# Fitting a helical minibinder to an HD-GYP protein

The target is an HD-GYP domain-containing protein from Colwelliaceae, possibly just one domain of it: MACPKEYSSFNAGQVSINGIIMIKTSVYNLAIGMHVSKLDRDWLSTSFFRHSFLINNETQLKRLRAECLFVFIDNDKCKTKLLSPIQPTPTESIQSAGIKVKQTKKLLIKFFSQLKQGVKVDTKLLISSINTLSRDVFNDTTTYLYLVKLKEKDDSLSEKSMNVFIFYLAFAKHIGVKKTVLLEIGTAAILHDIGMISAPEELFKSAFLNKDERKFITNHTNVGIEILAHEKIFSNLTIKIIKSHHENVDGSGYPDGLSGRDISVYARMLNITCMYEALTRDRIYRKAISPIEAVNTLVRNINTKLDARLTLKFVEMLGLYPIGSTVYLNNGHLVQIISFNDKAGFCVIPYETATTKSLKAILVQAEDIDKIAGINSCFTEVS

The starting binder has 65 residues: SDEEKLIEALKNLGEDSVEIIVEILQLIRRIFKRRGLKISDEDWHFIIFFLLKKQKIFQEERKKQ

Here is the predicted structure of the unmutated complex.
């Protein structure tokens, strides 16, 4: 039998009543030709005359979606068969990804600590972990992108590095970067700010930089390159990407003032990725901006800081409703996007409930989404 | 005029098009600023994706021929 996958047929909502199997089905998965055998509430509290009926028209679908969250389908009475489950609940995949990320992050923290203390470093275990995790992220970008949203807020260098690493490899997958360079570019992403390991913590706590702080920041790529060259095990491609990831396509960047295509494509990709991560990460002095606001900021920087084609490809990767966004459905419910598949649609969870661990994802389509909710409409701003 | 440039850029959207998308976005921003009109972040988001989708459809149609 085929290996079990997160795509497997799962029907946690099946109910047997008088020997009849009924399938608990989100109202957003209903179609004309399906037979509703039971509503999620007393039918007397709805506009329907019966608790059991065949869906014959769009008006009935709209009323079901307006008044109910789920119904029970008798698949044997349907004229249109209920398809297999479209998207697995990502909870187990997220937990597994979280363990893998934590393992690599621990090795990264140890590596940074050893470098900071000036002791001899053993990089082989870290590089092996980066190699494995690079392949895992590249093969399952949706899960790792959502993990970035779920992880505990942590303003450390290692946390930023892991976030950039995940976004960067998702970006690499989207534009079709070959698997043969994954270790090199993944290493560049996770180590891109290695020159910041001796930065004072105050640097990360202020919105304003004095003259010495700005000088430290503009020199960190050179410091990082020296550290990596001393270790002698990092590829020239990795070093080149890190050196140039602050170069701007208009030539205003550093360290060399490169412009346009003189900047490695991988460095131009990393510049975009770093900007997006910085905009969407919570900081002590500033809340993250929404993915939508971040996209608008990226687009405003096209042909000054950012490559136009690569930026539009990054935006395309994020999608119309990026993972981690909150949206209103047509029935007024506020939900969070947790995954997207072109064929299956959007997996969402209700945003307003206190515990996401106990909630099951609901599958919706783009036409079920009314509008994007801003960060300011989220209850997290109350705190 | 910016309006005339926008119309011409829209006619060219399906071709060598990354620079055309950038030009269209810049023109829309300039026209709205000059007219004292504001574009919300949500509207910008949908405009960006509309242009990306339109370009993709046109390029796919050309490849079929």
């Amino acid at each position: 039998m085929a290996c079990p996958k997160e795509y497997s047929s799962f029907n946690a909502g099946q109910v047997s009543i008088n020997g009849i199997i009924m399938i608990k089905t989100s109202v957003y998965n209903l179609a004309i030709g399906m037979h509703v055998s039971k509503l999620d509430r007393d039918w007397l509290s709805t506009s329907f005359f019966r608790h059991s009926f065949l869906i014959n028209n769009e008006t009935q679908l709209k009323r079901l979606r307006a008044e109910c969250l789920f119904v029970f389908i008798d698949n044997d009475k349907c004229k249109t068969k209920l398809l297999s489950p479209i998207q697995p609940t990502p909870t187990e995949s997220i937990q597994s990804a979280g363990i893998k990320v934590k393992q690599t992050k621990k090795l990264l923290i140890k590596f940074f600590s050893q470098l900071k203390q000036g002791v001899k470093v053993d990089t082989k275990l870290l590089i092996s972990s980066i190699n494995t995790l690079s392949r895992d992220v590249f093969n399952d970008t949706t899960t790792y992108l959502y993990l970035v949203k779920l992880k505990e807020k942590d303003d450390s260098l290692s946390e930023k590095s892991m976030n950039v690493f995940i976004f960067y490899l998702a970006f690499a997958k989207h534009i079709g970067v070959k698997k043969t360079v994954l270790l090199e570019i993944g290493t560049a992403a996770i180590l891109h700010d290695i020159g910041m390991i001796s930065a004072p913590e105050e640097l990360f706590k202020s919105a304003f930089l004095n003259k010495d702080e700005r000088k430290f920041i503009t020199n960190h790529t050179n410091v990082g390159i020296e550290i990596l060259a001393h270790e002698k095990i990092f590829s020239n491609l990795t070093i080149k990407i890190i050196k140039s990831h602050h170069e701007n396509v208009d030539g205003s960047g550093y360290p060399d003032g490169l412009s346009g295509r003189d900047i490695s494509v991988y460095a131009r990709m990393l510049n975009i990725t770093c900007m997006y991560e910085a905009l969407t990460r919570d900081r002590i002095y500033r809340k993250a901006i929404s993915p939508i606001e971040a996209v608008n900021t990226l687009v405003r920087n096209i042909n000054t800081k950012l490559d136009a084609r690569l930026t539009l490809k990054f935006v395309e990767m994020l999608g119309l409703y990026p993972i981690g966004s909150t949206v209103y459905l047509n029935n007024g419910h506020l939900v969070q996007i947790i995954s997207f598949n072109d064929k299956a649609g959007f997996c969402v969870i209700p945003y307003e409930t206190a515990t996401t661990k106990s909630l099951k994802a609901i599958l919706v389509q783009a036409e079920d989404i009314d509008k994007i909710a801003g960060i300011n409409s989220c209850f997290t701003e109350v705190s | 005029s910016d309006e005339e440039k926008l119309i011409e850029a829209l006619k060219n959207l399906g071709e060598d098009s990354v620079e055309i998308i950038v030009e269209i976005l810049q023109l829309i921003r300039r026209i709205f600023k000059r007219r004292g009109l504001k574009i919300s972040d949500e509207d910008w988001h949908f405009i960006i994706f509309f242009l990306l989708k339109k370009q993709k459809i046109f390029q796919e149609e050309r490849k079929k021929q």

The target site runs from a helix carrying I292, N296 and V299, through a loop with I302 and N303, to a helix carrying R309, L312, V315 and E316. The G319–L320 loop and strand residue I372 complete it. The binder meets this surface with its second and third helices. Residues numbered up to 65 are the binder's, and higher numbers are the target's.

Every structure and effect on binding here comes from computation, not experiment. Each design is compared with the reference, the best design so far, beginning with the starting binder.

## Helix 2 and the target's I302–L312 stretch

Problem: What do E19F and R29Y do together? E19 has no steady target contact, while R29 lies against the target's R300, positive charge beside positive charge.

Solution: Computed binding goes down sharply. The binder has no reliable placement, so contacts cannot explain the loss or tell us which aromatic ring is responsible.

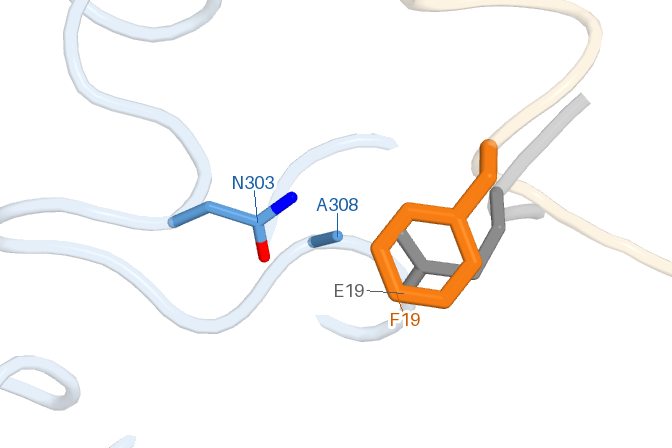
E19F near target N303 and A308, with the old side chain in gray, the new one in orange and target residues in blue. Here and below, any dashes link polar atoms that lie close in one sampled model; the text goes by what most predictions agree on, which may be fewer bonds.

Problem: How does the binder fare with E19D, V22E and E42D? V22 packs against I302, E42 grazes I292, K371 and I372, and E19 has no lasting partner.

Solution: It is predicted to bind worse, and its position is uncertain. Putting a carboxylate against hydrophobic I302 is a plausible cost, though V22E is not tested alone.

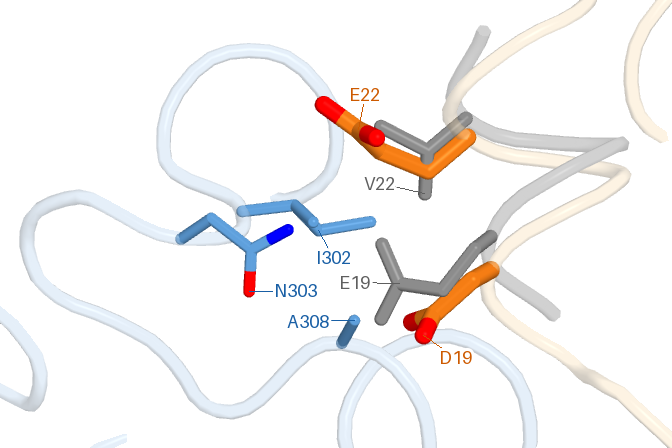
V22E and E19D with target I302, N303 and A308.

Problem: What happens with V18P? The valine rests on A308, R309 and L312.

Solution: Predicted affinity is higher, and this design becomes the reference. P18 keeps A308 and R309 but lets go of L312. Nearby, binder D16 gains a salt bridge and a backbone hydrogen bond with R309. Proline is often comfortable at the start of a helix, and here it may steady the preceding loop so that D16 meets the arginine.

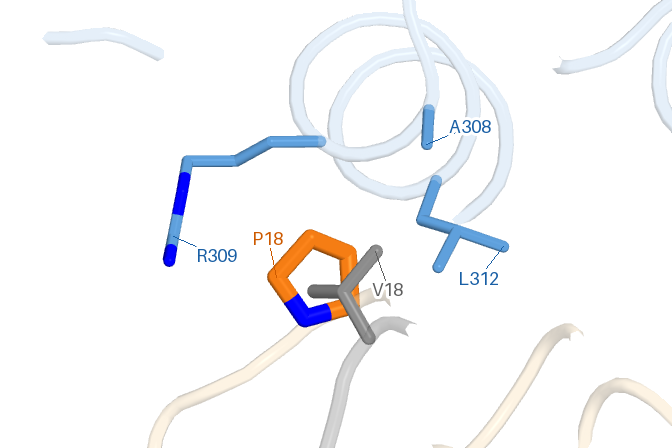
V18P with target A308, R309 and L312.

## Helix 3 and the surface from I292 to L320

Problem: What is the effect of D41F, F49Y and L52K? D41 hydrogen-bonds to N296 and sits near like-charged E293. F49 packs on V315, G319 and L320, and L52 brushes L312, V315 and E316.

Solution: The set is predicted to be strongly deleterious, leaving no dependable model of the complex. Phenylalanine cannot make aspartate's side-chain hydrogen bonds, and lysine brings charge to a partly hydrophobic patch. Either could matter, as could the added hydroxyl at 49.

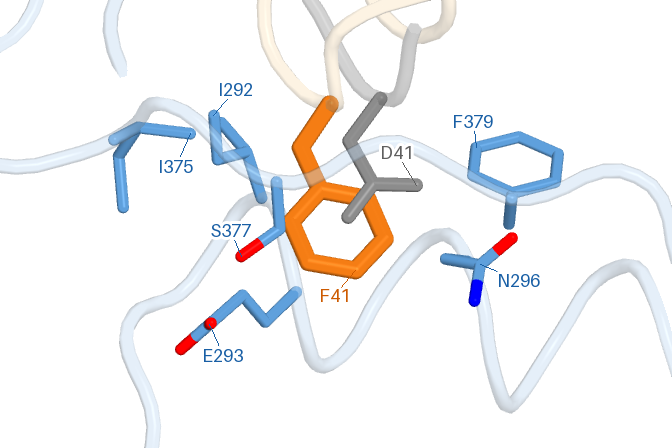
D41F with target I292, E293, N296, I375, S377 and F379.

Problem: What about W44Y, F49H and L52I? W44 only skims N296 in this reference. F49 sits on V315, G319 and L320, and L52 is loosely against L312, V315 and E316.

Solution: Computed binding goes up, and all three substitutions carry forward. Y44 packs on N296, and I52 settles onto the residues leucine only brushed. H49 keeps phenylalanine's partners and adds a hydrogen bond to the G319 backbone. A closer fit along the helix is the likely reason, but no single substitution can claim it.

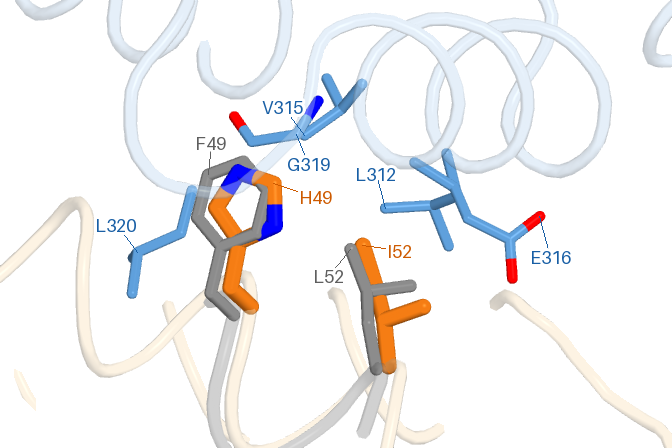
F49H and L52I with target L312, V315, E316, G319 and L320.

Problem: Where do R29F, I48M and I52L lead? R29 is near R300, I48 packs on V299, and I52 on L312, V315 and E316.

Solution: This design is predicted to bind much worse. F29 reaches F379, T380 and E381, M48 spreads across V295, V299 and V315, and D41 gains a hydrogen bond to N296. But L52 holds only L312, D16 loses its backbone hydrogen bond to R309, Y44 leaves N296, and H45 leaves V295. The new contacts seem to come at the expense of the established fit.

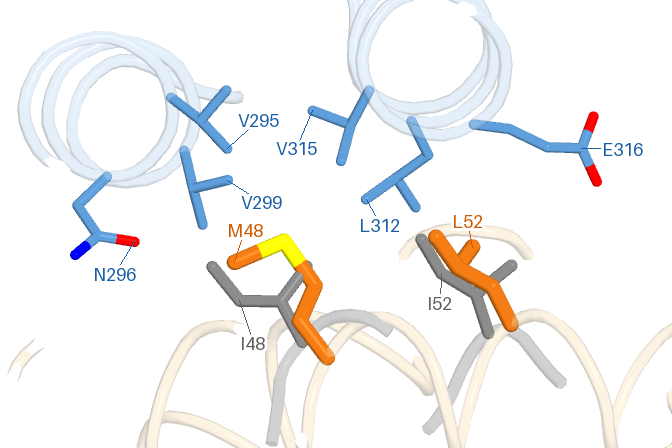
I48M and I52L with target V295, N296, V299, L312, V315 and E316.

Problem: What follows from E19Q and H45Y? E19 now hydrogen-bonds to N303. H45 packs on I292, V295 and L320 and hydrogen-bonds to the L320 backbone.

Solution: The pair is predicted to be beneficial and joins the reference. Q19 keeps the N303 bond without the charge. Y45 retains histidine's contacts, reaches I372 and also bonds to the backbone of G319, while H49 loses its bond there. The larger ring may fill this hydrophobic spot better, although the gain could also come from Q19.

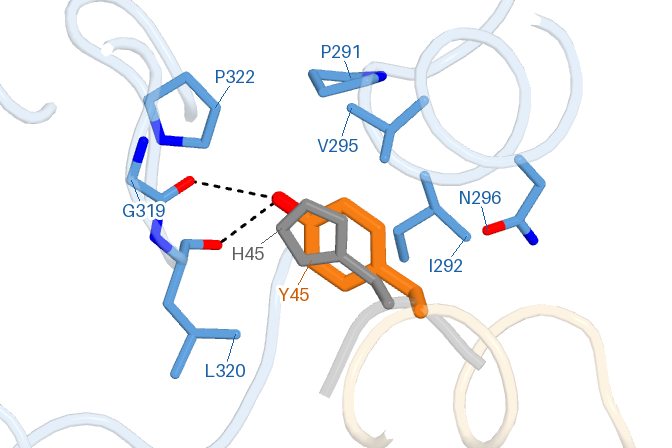
H45Y with target P291, I292, V295, N296, G319, L320 and P322.

## Around helix 2

Problem: Does E15Q matter? E15 lies in the loop before helix 2, without a steady target contact.

Solution: Predicted affinity is about the same, so the reference stands. Q15 finds no partner either, which probably makes the charge here unimportant.

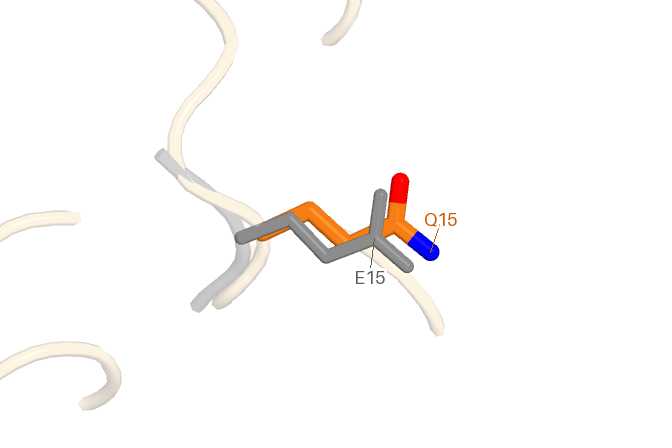
E15Q, with no target residue close enough to draw.

Problem: And F32Y? F32 is on helix 2 and makes no regular contact with the target.

Solution: It is predicted to be neutral and is not kept. The added hydroxyl appears to have nothing on the target to bond with.

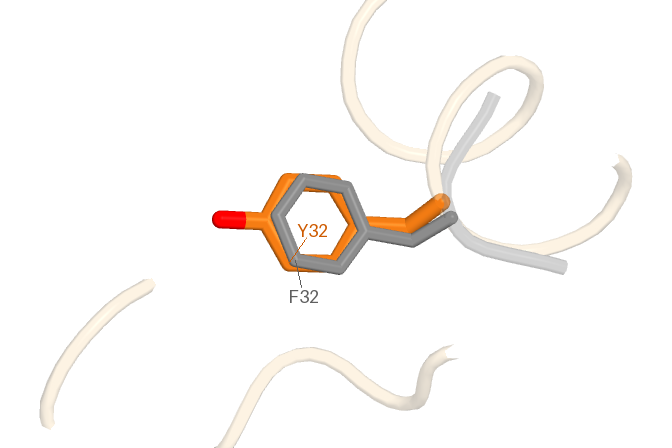
F32Y, with no target residue near enough to show.

## The L320 loop, the central patch and the outer surface

Problem: What do R29P, Y45F and F46Y bring? R29 neighbors R300, and F46 touches L320. Y45 packs on I292, V295, L320 and I372 and bonds to the G319 and L320 backbone.

Solution: Computed binding hardly moves, and the reference stays. P29 and Y46 have no steady contacts. F45 still packs on I292, V295 and L320 but loses I372 and the hydrogen bonds. The ring may matter more than its hydroxyl, unless removing the charge beside R300 offsets a loss.

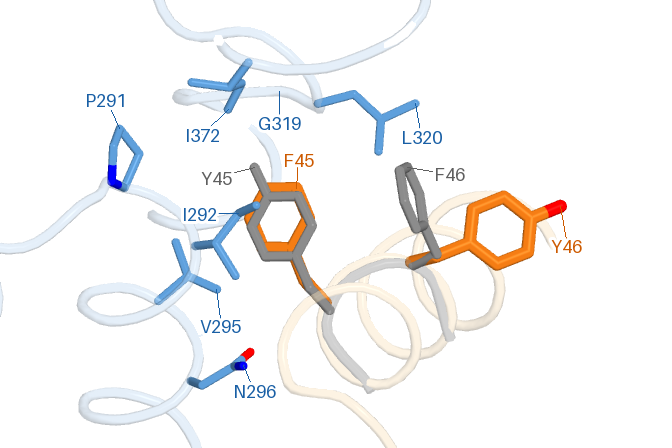
Y45F and F46Y with target P291, I292, V295, N296, G319, L320 and I372.

Problem: How do E61I and K64A play out? Both positions lie late in helix 3, with no sustained target contact.

Solution: They are predicted to be harmless, with no gain to carry forward. Neither new side chain engages the target, which likely explains why.

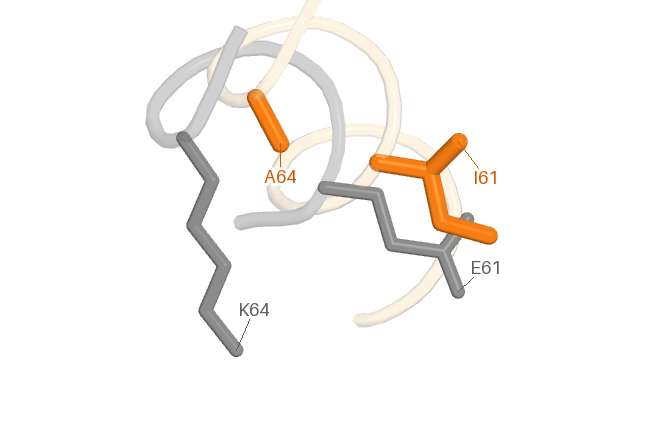
E61I and K64A, with no target residue within drawing range.

Problem: What comes of Q19N, I48K and K56Y? Q19 hydrogen-bonds to N303, I48 packs on N296 and V299, and K56 forms a salt bridge with E316.

Solution: Predicted affinity is far lower, and the model cannot place the binder with confidence. Burying lysine against V299 could be costly, as could giving up the salt bridge or shortening the amide at 19. This design cannot separate them.

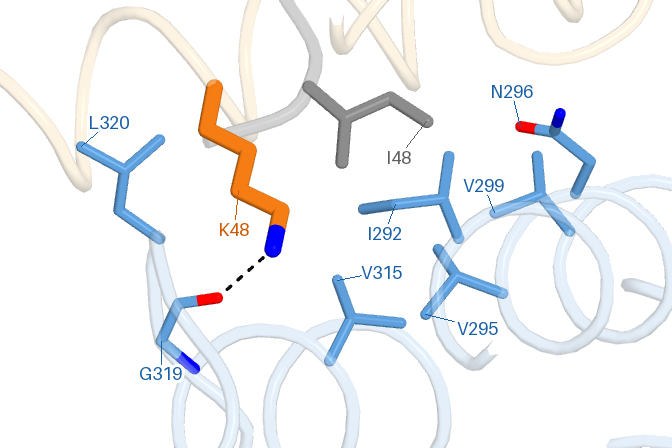
I48K with target I292, V295, N296, V299, V315, G319 and L320.

Problem: What does F46Y do alone? F46 leans on L320.

Solution: Computed binding is essentially unchanged, and F46 stays. This time Y46 packs on L320, suggesting that either ring serves.

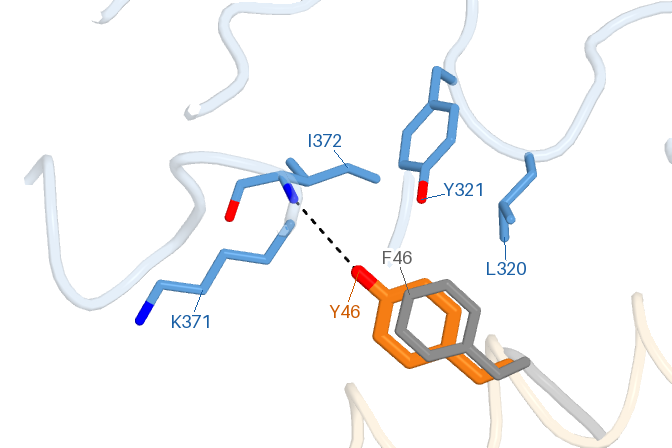
F46Y with target L320, Y321, K371 and I372.

Problem: Does K5R make a difference? K5 is on helix 1 and has no steady target partner.

Solution: The substitution is predicted to be neutral and is left out. R5 also stays clear of the target, so the swap presumably goes unnoticed at the interface.

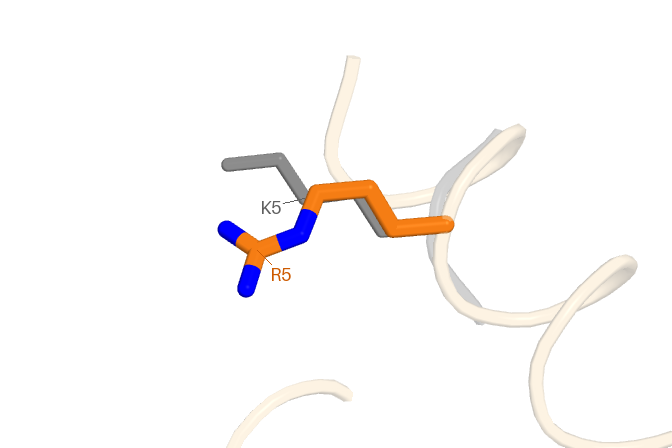
K5R, with no target residue close enough to appear.

## What the target wants

The best design carries V18P, E19Q, W44Y, H45Y, F49H and L52I. It has a confidently modelled interface and is predicted to bind far better than the start: SDEEKLIEALKNLGEDSPQIIVEILQLIRRIFKRRGLKISDEDYYFIIHFLIKKQKIFQEERKKQ

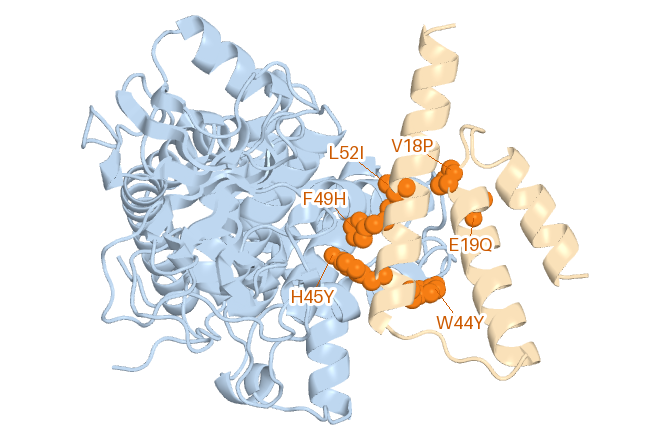
The final complex, with the target in pale blue, the binder in pale orange and side chains that differ from the start as orange spheres.

Along helix 3, the predictions favor a large aromatic ring at 45 against I292, V295 and L320, and isoleucines at 48 and 52 against V299 and the L312–V315 patch. Y44 on N296, H49 on the G319–L320 loop and either phenylalanine or tyrosine at 46 fill out this face. Polar contacts flank it, with D41 at N296 and K56 at E316.

Around helix 2, they favor proline at 18, the only substitution to raise computed binding on its own, with acidic D16 paired to R309. Q19 offers a hydrogen bond to N303, while hydrophobic I21 and V22 cover L312 and I302.

The predictions argue against charges at 22, 48 or 52 and aromatic rings at 19, 29 or 41, though each was tried only alongside other substitutions. The changes tried at 5, 15, 32, 61 and 64, away from the interface, leave predicted affinity about where it was.